# Tuning a minibinder against a phage gp6-like connector protein

The target is a phage gp6-like head-tail connector protein from Eubacteriales, possibly just one domain of it. The binding site spans several helices and their adjoining loops, mixing hydrophobic and acidic side chains. Nothing here is measured: every structure and effect is a prediction.

Target sequence: MTAAGRAAEADERLAACKKYMKVDYDEDDELIAGLMQANDAYLSGAGVRREINPAQHDLIVQAMTLQMYDARGADTPQQALETVPPVVRQMLNQLKLRCNYGGADDGGTSG

Starting binder, 64 residues: SGPLIERVLSYIPDPKDREIFFEFLKDPDFRQKVVEALGNASPPEFALRVNMLKMYIAKVRRQQ

Each step mutates the template, meaning the best design so far. Mutated positions always belong to the binder, and the residues they touch belong to the target.

## The hydrophobic face and its rim

Step 1 combines F30S, L48Y and K59I. Phe30 rests on the target's Pro77, Gln78 and Leu81, Leu48 on Val88, Met91 and Leu92, and Lys59 hydrogen bonds to the Ala74 backbone. In silico, these mutations should lower affinity sharply. No reliable complex emerges, perhaps because three working contacts are disturbed together.

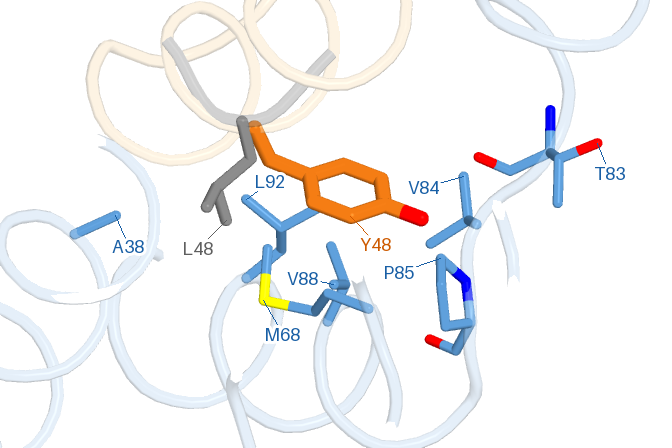
L48Y on the template's pose near Val88 and Leu92, with the old side chain gray, the new one orange and target residues blue. Dashes in these pictures mark polar contacts in a single prediction; the text goes by what most predictions agree on, which may be fewer bonds.

Step 2 makes A37N and P43E. Ala37 touches the target's Leu81, while Pro43 has no regular partner. The pair has a roughly neutral influence on predicted binding, so the template stays. Asn37 leans on Glu82 instead, apparently an even trade, and Glu43 makes no lasting contact.

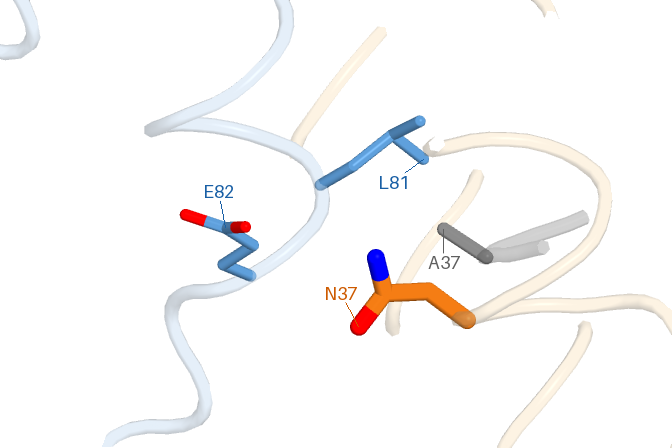
A37N beside target Leu81 and Glu82.

Step 3 repeats A37N and P43E and adds M55L. Met55 lies against the target's Leu31, Leu35, Met68, Tyr69 and Arg72. Next to the template, this variant is predicted to bind better, and all three mutations carry forward. Leu55 keeps Leu31, Tyr69 and Arg72. Since the other two were neutral, M55L is the likely cause: a less flexible hydrophobic side chain may settle here at lower cost, despite touching less.

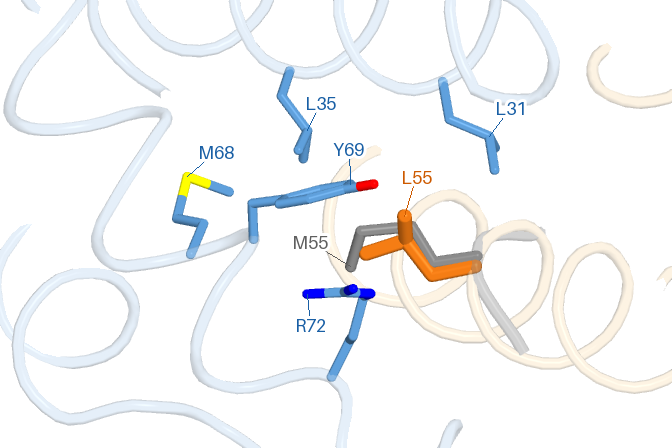
M55L among target Leu31, Leu35, Met68, Tyr69 and Arg72.

## Around the target's Pro77 and Met68

Step 4 tries Y11F, P13L and Y56R. Tyr11 has no consistent partner and Pro13 grazes the target's Glu30. Tyr56 covers Ala74 through Pro77 plus Ala80, and hydrogen bonds to the Asp75 backbone. If these mutations are made, binding is likely to be far poorer. The model finds no dependable pose. I suspect the loss of the broad aromatic ring, though Y56R is not tested alone.

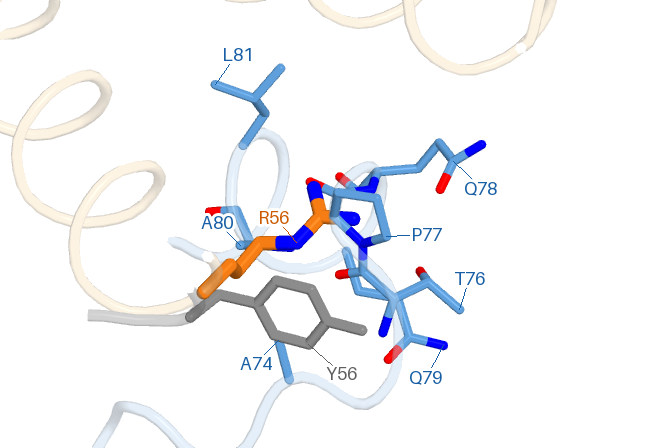
Y56R on the template's pose near target Ala74, Thr76, Pro77 and Ala80.

Step 5 brings N37W and L53W. Asn37 brushes the target's Leu81 and Glu82, and Leu53 sits on Pro77 and Leu81. In silico, the pair should weaken binding severely. The binder has no settled placement, plausibly because two tryptophans overcrowd the space around Leu81.

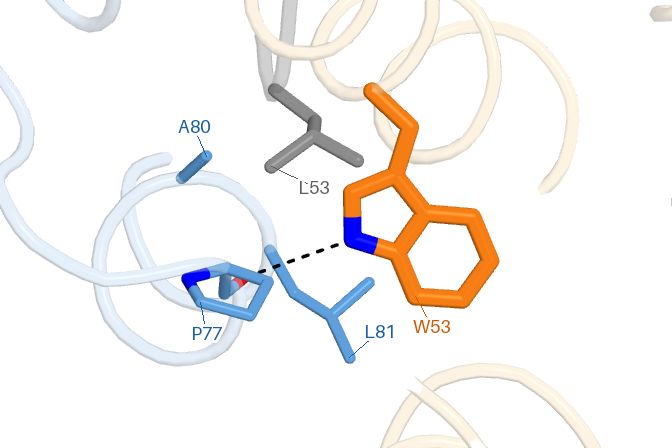
L53W by target Pro77, Ala80 and Leu81.

Step 6 pairs P44G with N51A. Pro44 touches the target's Leu95, and Asn51 touches Leu35. These mutations favor binding in the model and join the template. Gly44 only skims Tyr42, and Ala51 lightly meets Leu35, Ala38 and Met68. Some contacts lapse, but binder Leu48 gains Tyr42, Arg49 gains Val84 and Leu55 gains Met68. Smaller residues may let the binder's fourth helix reseat, and alanine spares it a polar amide against a greasy surface.

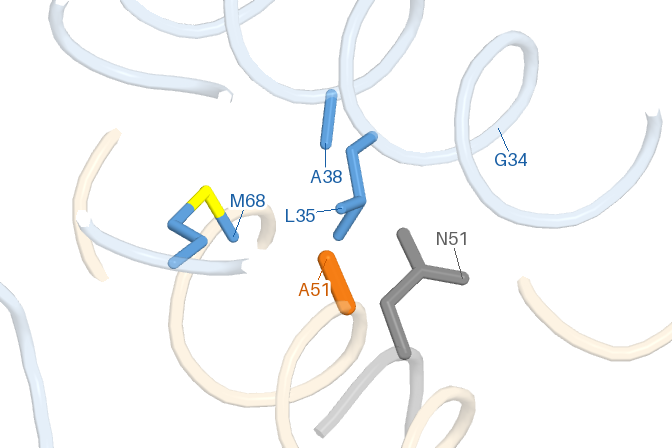
N51A facing target Gly34, Leu35, Ala38 and Met68.

## From the target's Asp28 across to Tyr42

Step 7 makes Y56F and R62K. Tyr56 still has its broad footprint and backbone hydrogen bond, and Arg62 forms a salt bridge with the target's Asp28. Next to the template, the variant is predicted to bind worse. Phe56 keeps the packing and Lys62 keeps the bridge, but the hydrogen bond goes with the hydroxyl. That could explain the drop, as could lysine being a poorer carboxylate partner than arginine.

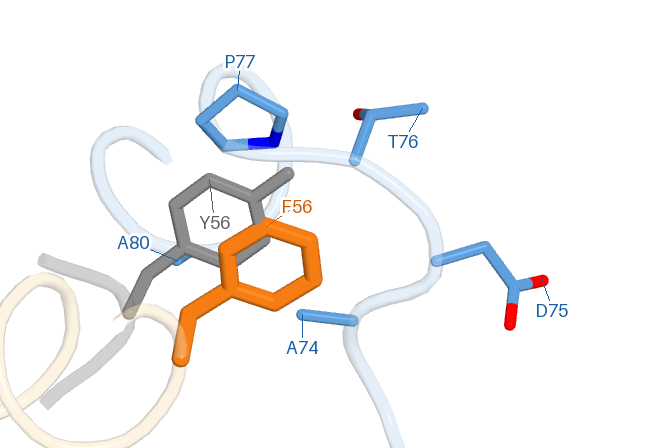
Y56F against target Ala74, Asp75, Thr76, Pro77 and Ala80.

Step 8 combines L53I and R62N. Leu53 spans the target's Pro77 and Leu81, and Arg62 pairs with Asp28. With these mutations, binding is likely to be poorer. Ile53 reaches only Leu81, and Asn62 finds no partner. Either the altered branching or the missing charge could be responsible.

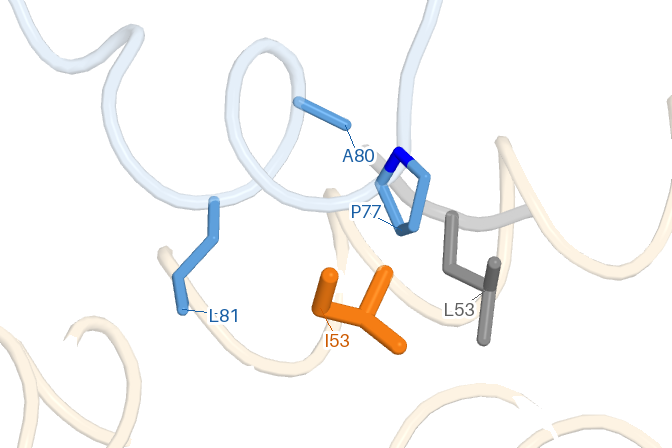
L53I near target Pro77, Ala80 and Leu81.

Step 9 tries N37V and G44P, restoring the original proline. Asn37 now rests on the target's Glu82, and Gly44 hardly reaches Tyr42. In silico, this should lower affinity. Val37 has little contact, while Pro44 meets Tyr42 and Leu95. Binder Glu45 regains Leu92 and Arg49 loses Val84, partly reversing step 6. Proline may therefore hold the helix in a less favorable position, though N37V could contribute too.

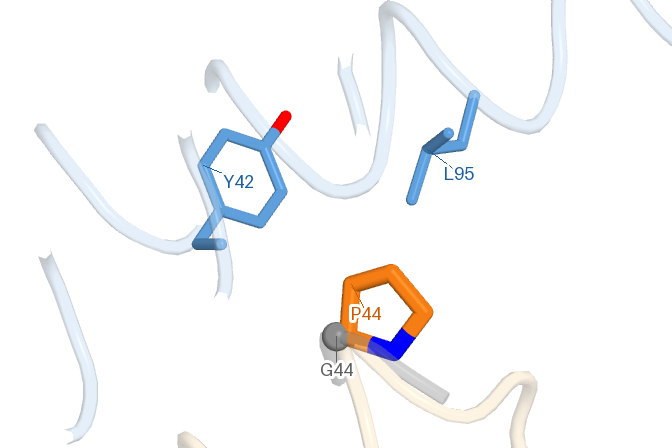
G44P beside target Tyr42 and Leu95.

## The target's Gly34 and Leu81

Step 10 introduces S42P and K54L. Ser42, in a binder loop, has no steady partner, and Lys54 just grazes the target's Leu31. The pair favors predicted binding and is kept. Pro42 stays clear of the target, while Leu54 settles on Gly34. Binder Leu48 and Met52 also pick up Val88 and Pro85. Glycine leaves an open patch that leucine can plausibly cover, and proline may stiffen the loop.

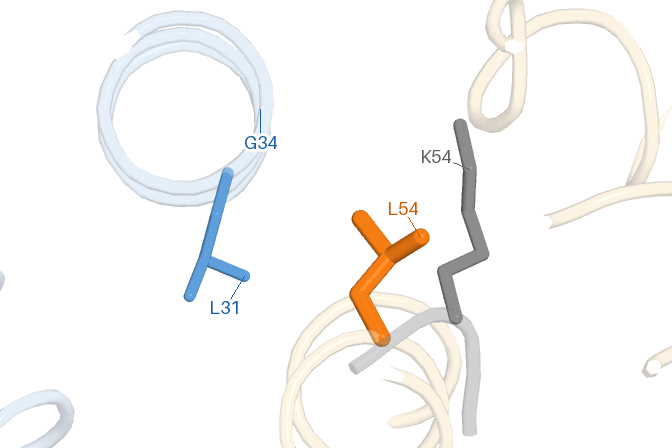
K54L next to target Leu31 and Gly34.

Step 11 makes F24M and F30L. Phe24 touches the target's Pro77, and Phe30 touches Pro77, Gln78 and Leu81. Compared with the template, this variant is expected to bind better, so it takes over. Leu30 keeps the same partners, and Met24 adds Leu81. Binder Asn37 now hydrogen bonds to the Leu81 backbone, although Asp27 loses its bond to Gln78. Slimmer hydrophobic side chains may fit this patch more snugly than two rings.

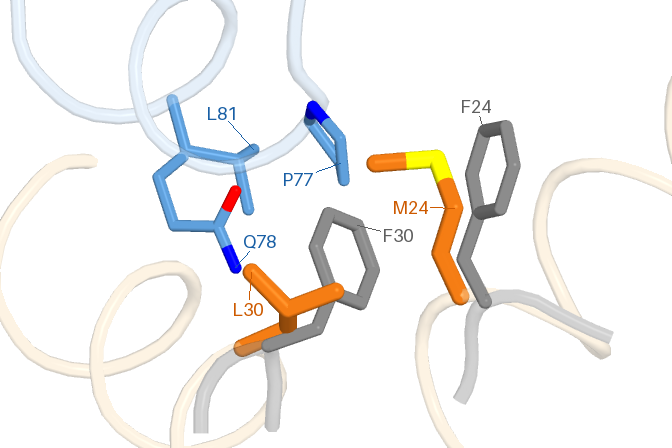
F24M and F30L around target Pro77, Gln78 and Leu81.

Step 12 combines R49N and L53N. Arg49 hydrogen bonds to the backbone of the target's Leu81 and Glu82, despite lying near the like-charged Arg89. Leu53 now only brushes Ala80 and Leu81. If both are replaced, binding is likely to be much poorer. No trustworthy pose remains. Asparagine is probably too short to replace the arginine, and too polar for the leucine's surroundings.

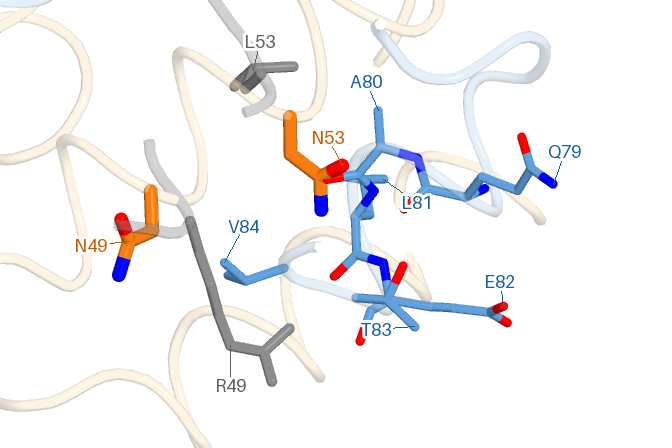
R49N and L53N on the template's pose near target Ala80, Leu81 and Glu82.

## Charged edges and the helices between them

Step 13 tries L38A and E45N. Binder Leu38 lightly touches the target's Leu81, and Glu45 forms a salt bridge with Arg89. In silico, affinity should fall steeply. The model cannot place this variant with confidence. Asparagine gives up the charge pairing, and alanine may leave a hole in the binder's own packing.

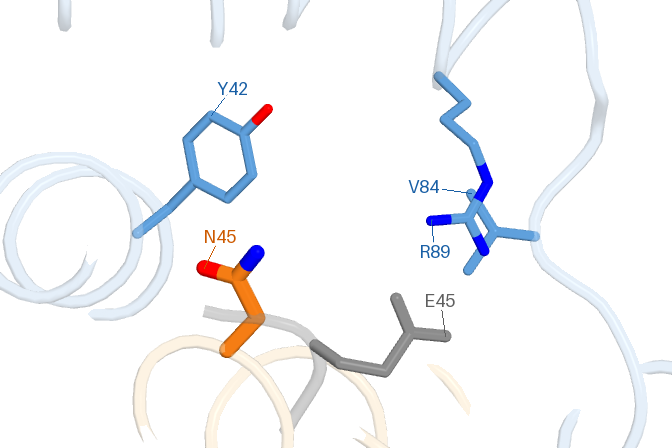
E45N on the template's pose near target Tyr42, Val84 and Arg89.

Step 14 makes Y56L and R62F. Tyr56 at this point lies on the target's Thr76, Pro77 and Ala80, and Arg62 still bridges to Asp28. The pair strongly disfavors binding in the model, leaving no convincing complex. Leucine presumably covers less than the ring, and phenylalanine offers the carboxylate no charge. Every variant at either position has lost ground, though never as a single mutation.

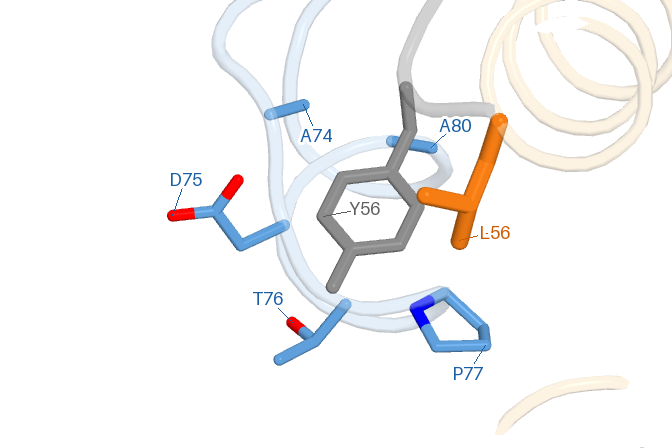
Y56L facing target Ala74, Asp75, Thr76, Pro77 and Ala80.

Step 15 brings N37E, L48M and L53M. Asn37 bonds to the target's Leu81 backbone, Leu48 rests on Tyr42 and Leu92, and Leu53 skims Ala80 and Leu81. Next to the template, this variant is predicted to bind far worse. Yet Met48 spreads over a wider patch, including Tyr42, Met68 and Val88, and Met53 reaches Pro77 and Leu81. Glu37, however, loses the hydrogen bond and sits near the acidic Glu82, while binder Met24 and Leu30 lose Leu81. Repulsion and shifted packing may outweigh the added contact.

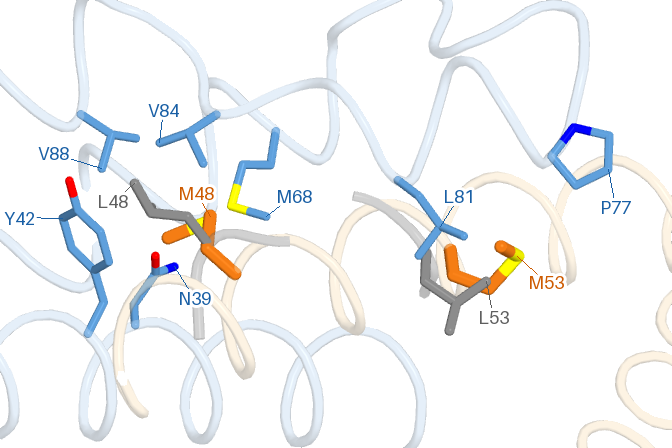
L48M and L53M with target Tyr42, Met68, Pro77, Leu81 and Val88.

Step 16 pairs D17N with D27N. Asp17 sits close to the target's Glu30, and Asp27 barely reaches Gln78. If these mutations are made, binding is likely to be better, and both are kept. Asn17 hydrogen bonds to Glu30, while Asn27 has no regular partner. Turning a repulsion into a hydrogen bond is the natural explanation, though removing either negative charge could help against this acidic target.

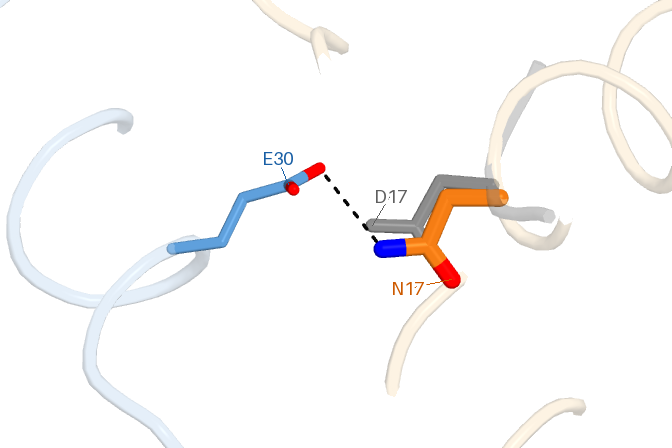
D17N beside target Glu30.

## The whole interface

The step 16 design is the best overall. It is predicted to bind far better than the start, with a confidently modelled interface.

Final binder: SGPLIERVLSYIPDPKNREIFFEMLKNPDLRQKVVENLGNAPEGEFALRVAMLLLYIAKVRRQQ

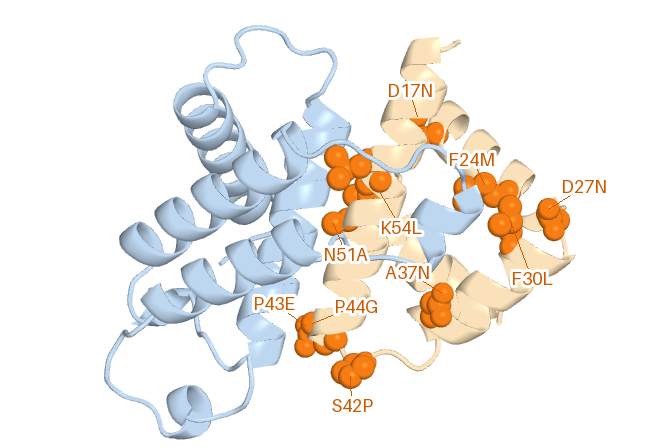
The final complex, with the target pale blue, the binder pale orange and side chains that differ from the start as orange spheres.

Most mutations come in groups, so individual preferences are inferences. The predictions favor a snug hydrophobic face on the binder's fourth helix. Leu48 meets the target's Tyr42 and Leu92, Met52 meets Met68, Val84 and Pro85, Leu54 covers Gly34, and Leu55 meets Leu31, Leu35 and Met68. Binder positions 44 and 51 do well small, and 53 as leucine. The target's Pro77 and Leu81 suit aliphatic side chains at binder positions 24 and 30, with tyrosine at 56 lying over Pro77 and the preceding loop.

Around that core, the models favor matched polar partners. Binder Lys33, Glu45, Lys59 and Arg62 pair with the target's Glu82, Arg89, Asp75 and Asp28, respectively. Binder Asn37 and Arg49 hydrogen bond to the backbone around Leu81, and Asn17 bonds to Glu30.

The predictions argue against acidic groups facing the target's Glu30 or Glu82, very bulky residues crowding Leu81, and small polar replacements in the hydrophobic core. They also discourage giving up the binder's Tyr56, Arg49 or salt bridges, or choosing a side chain simply because it touches more.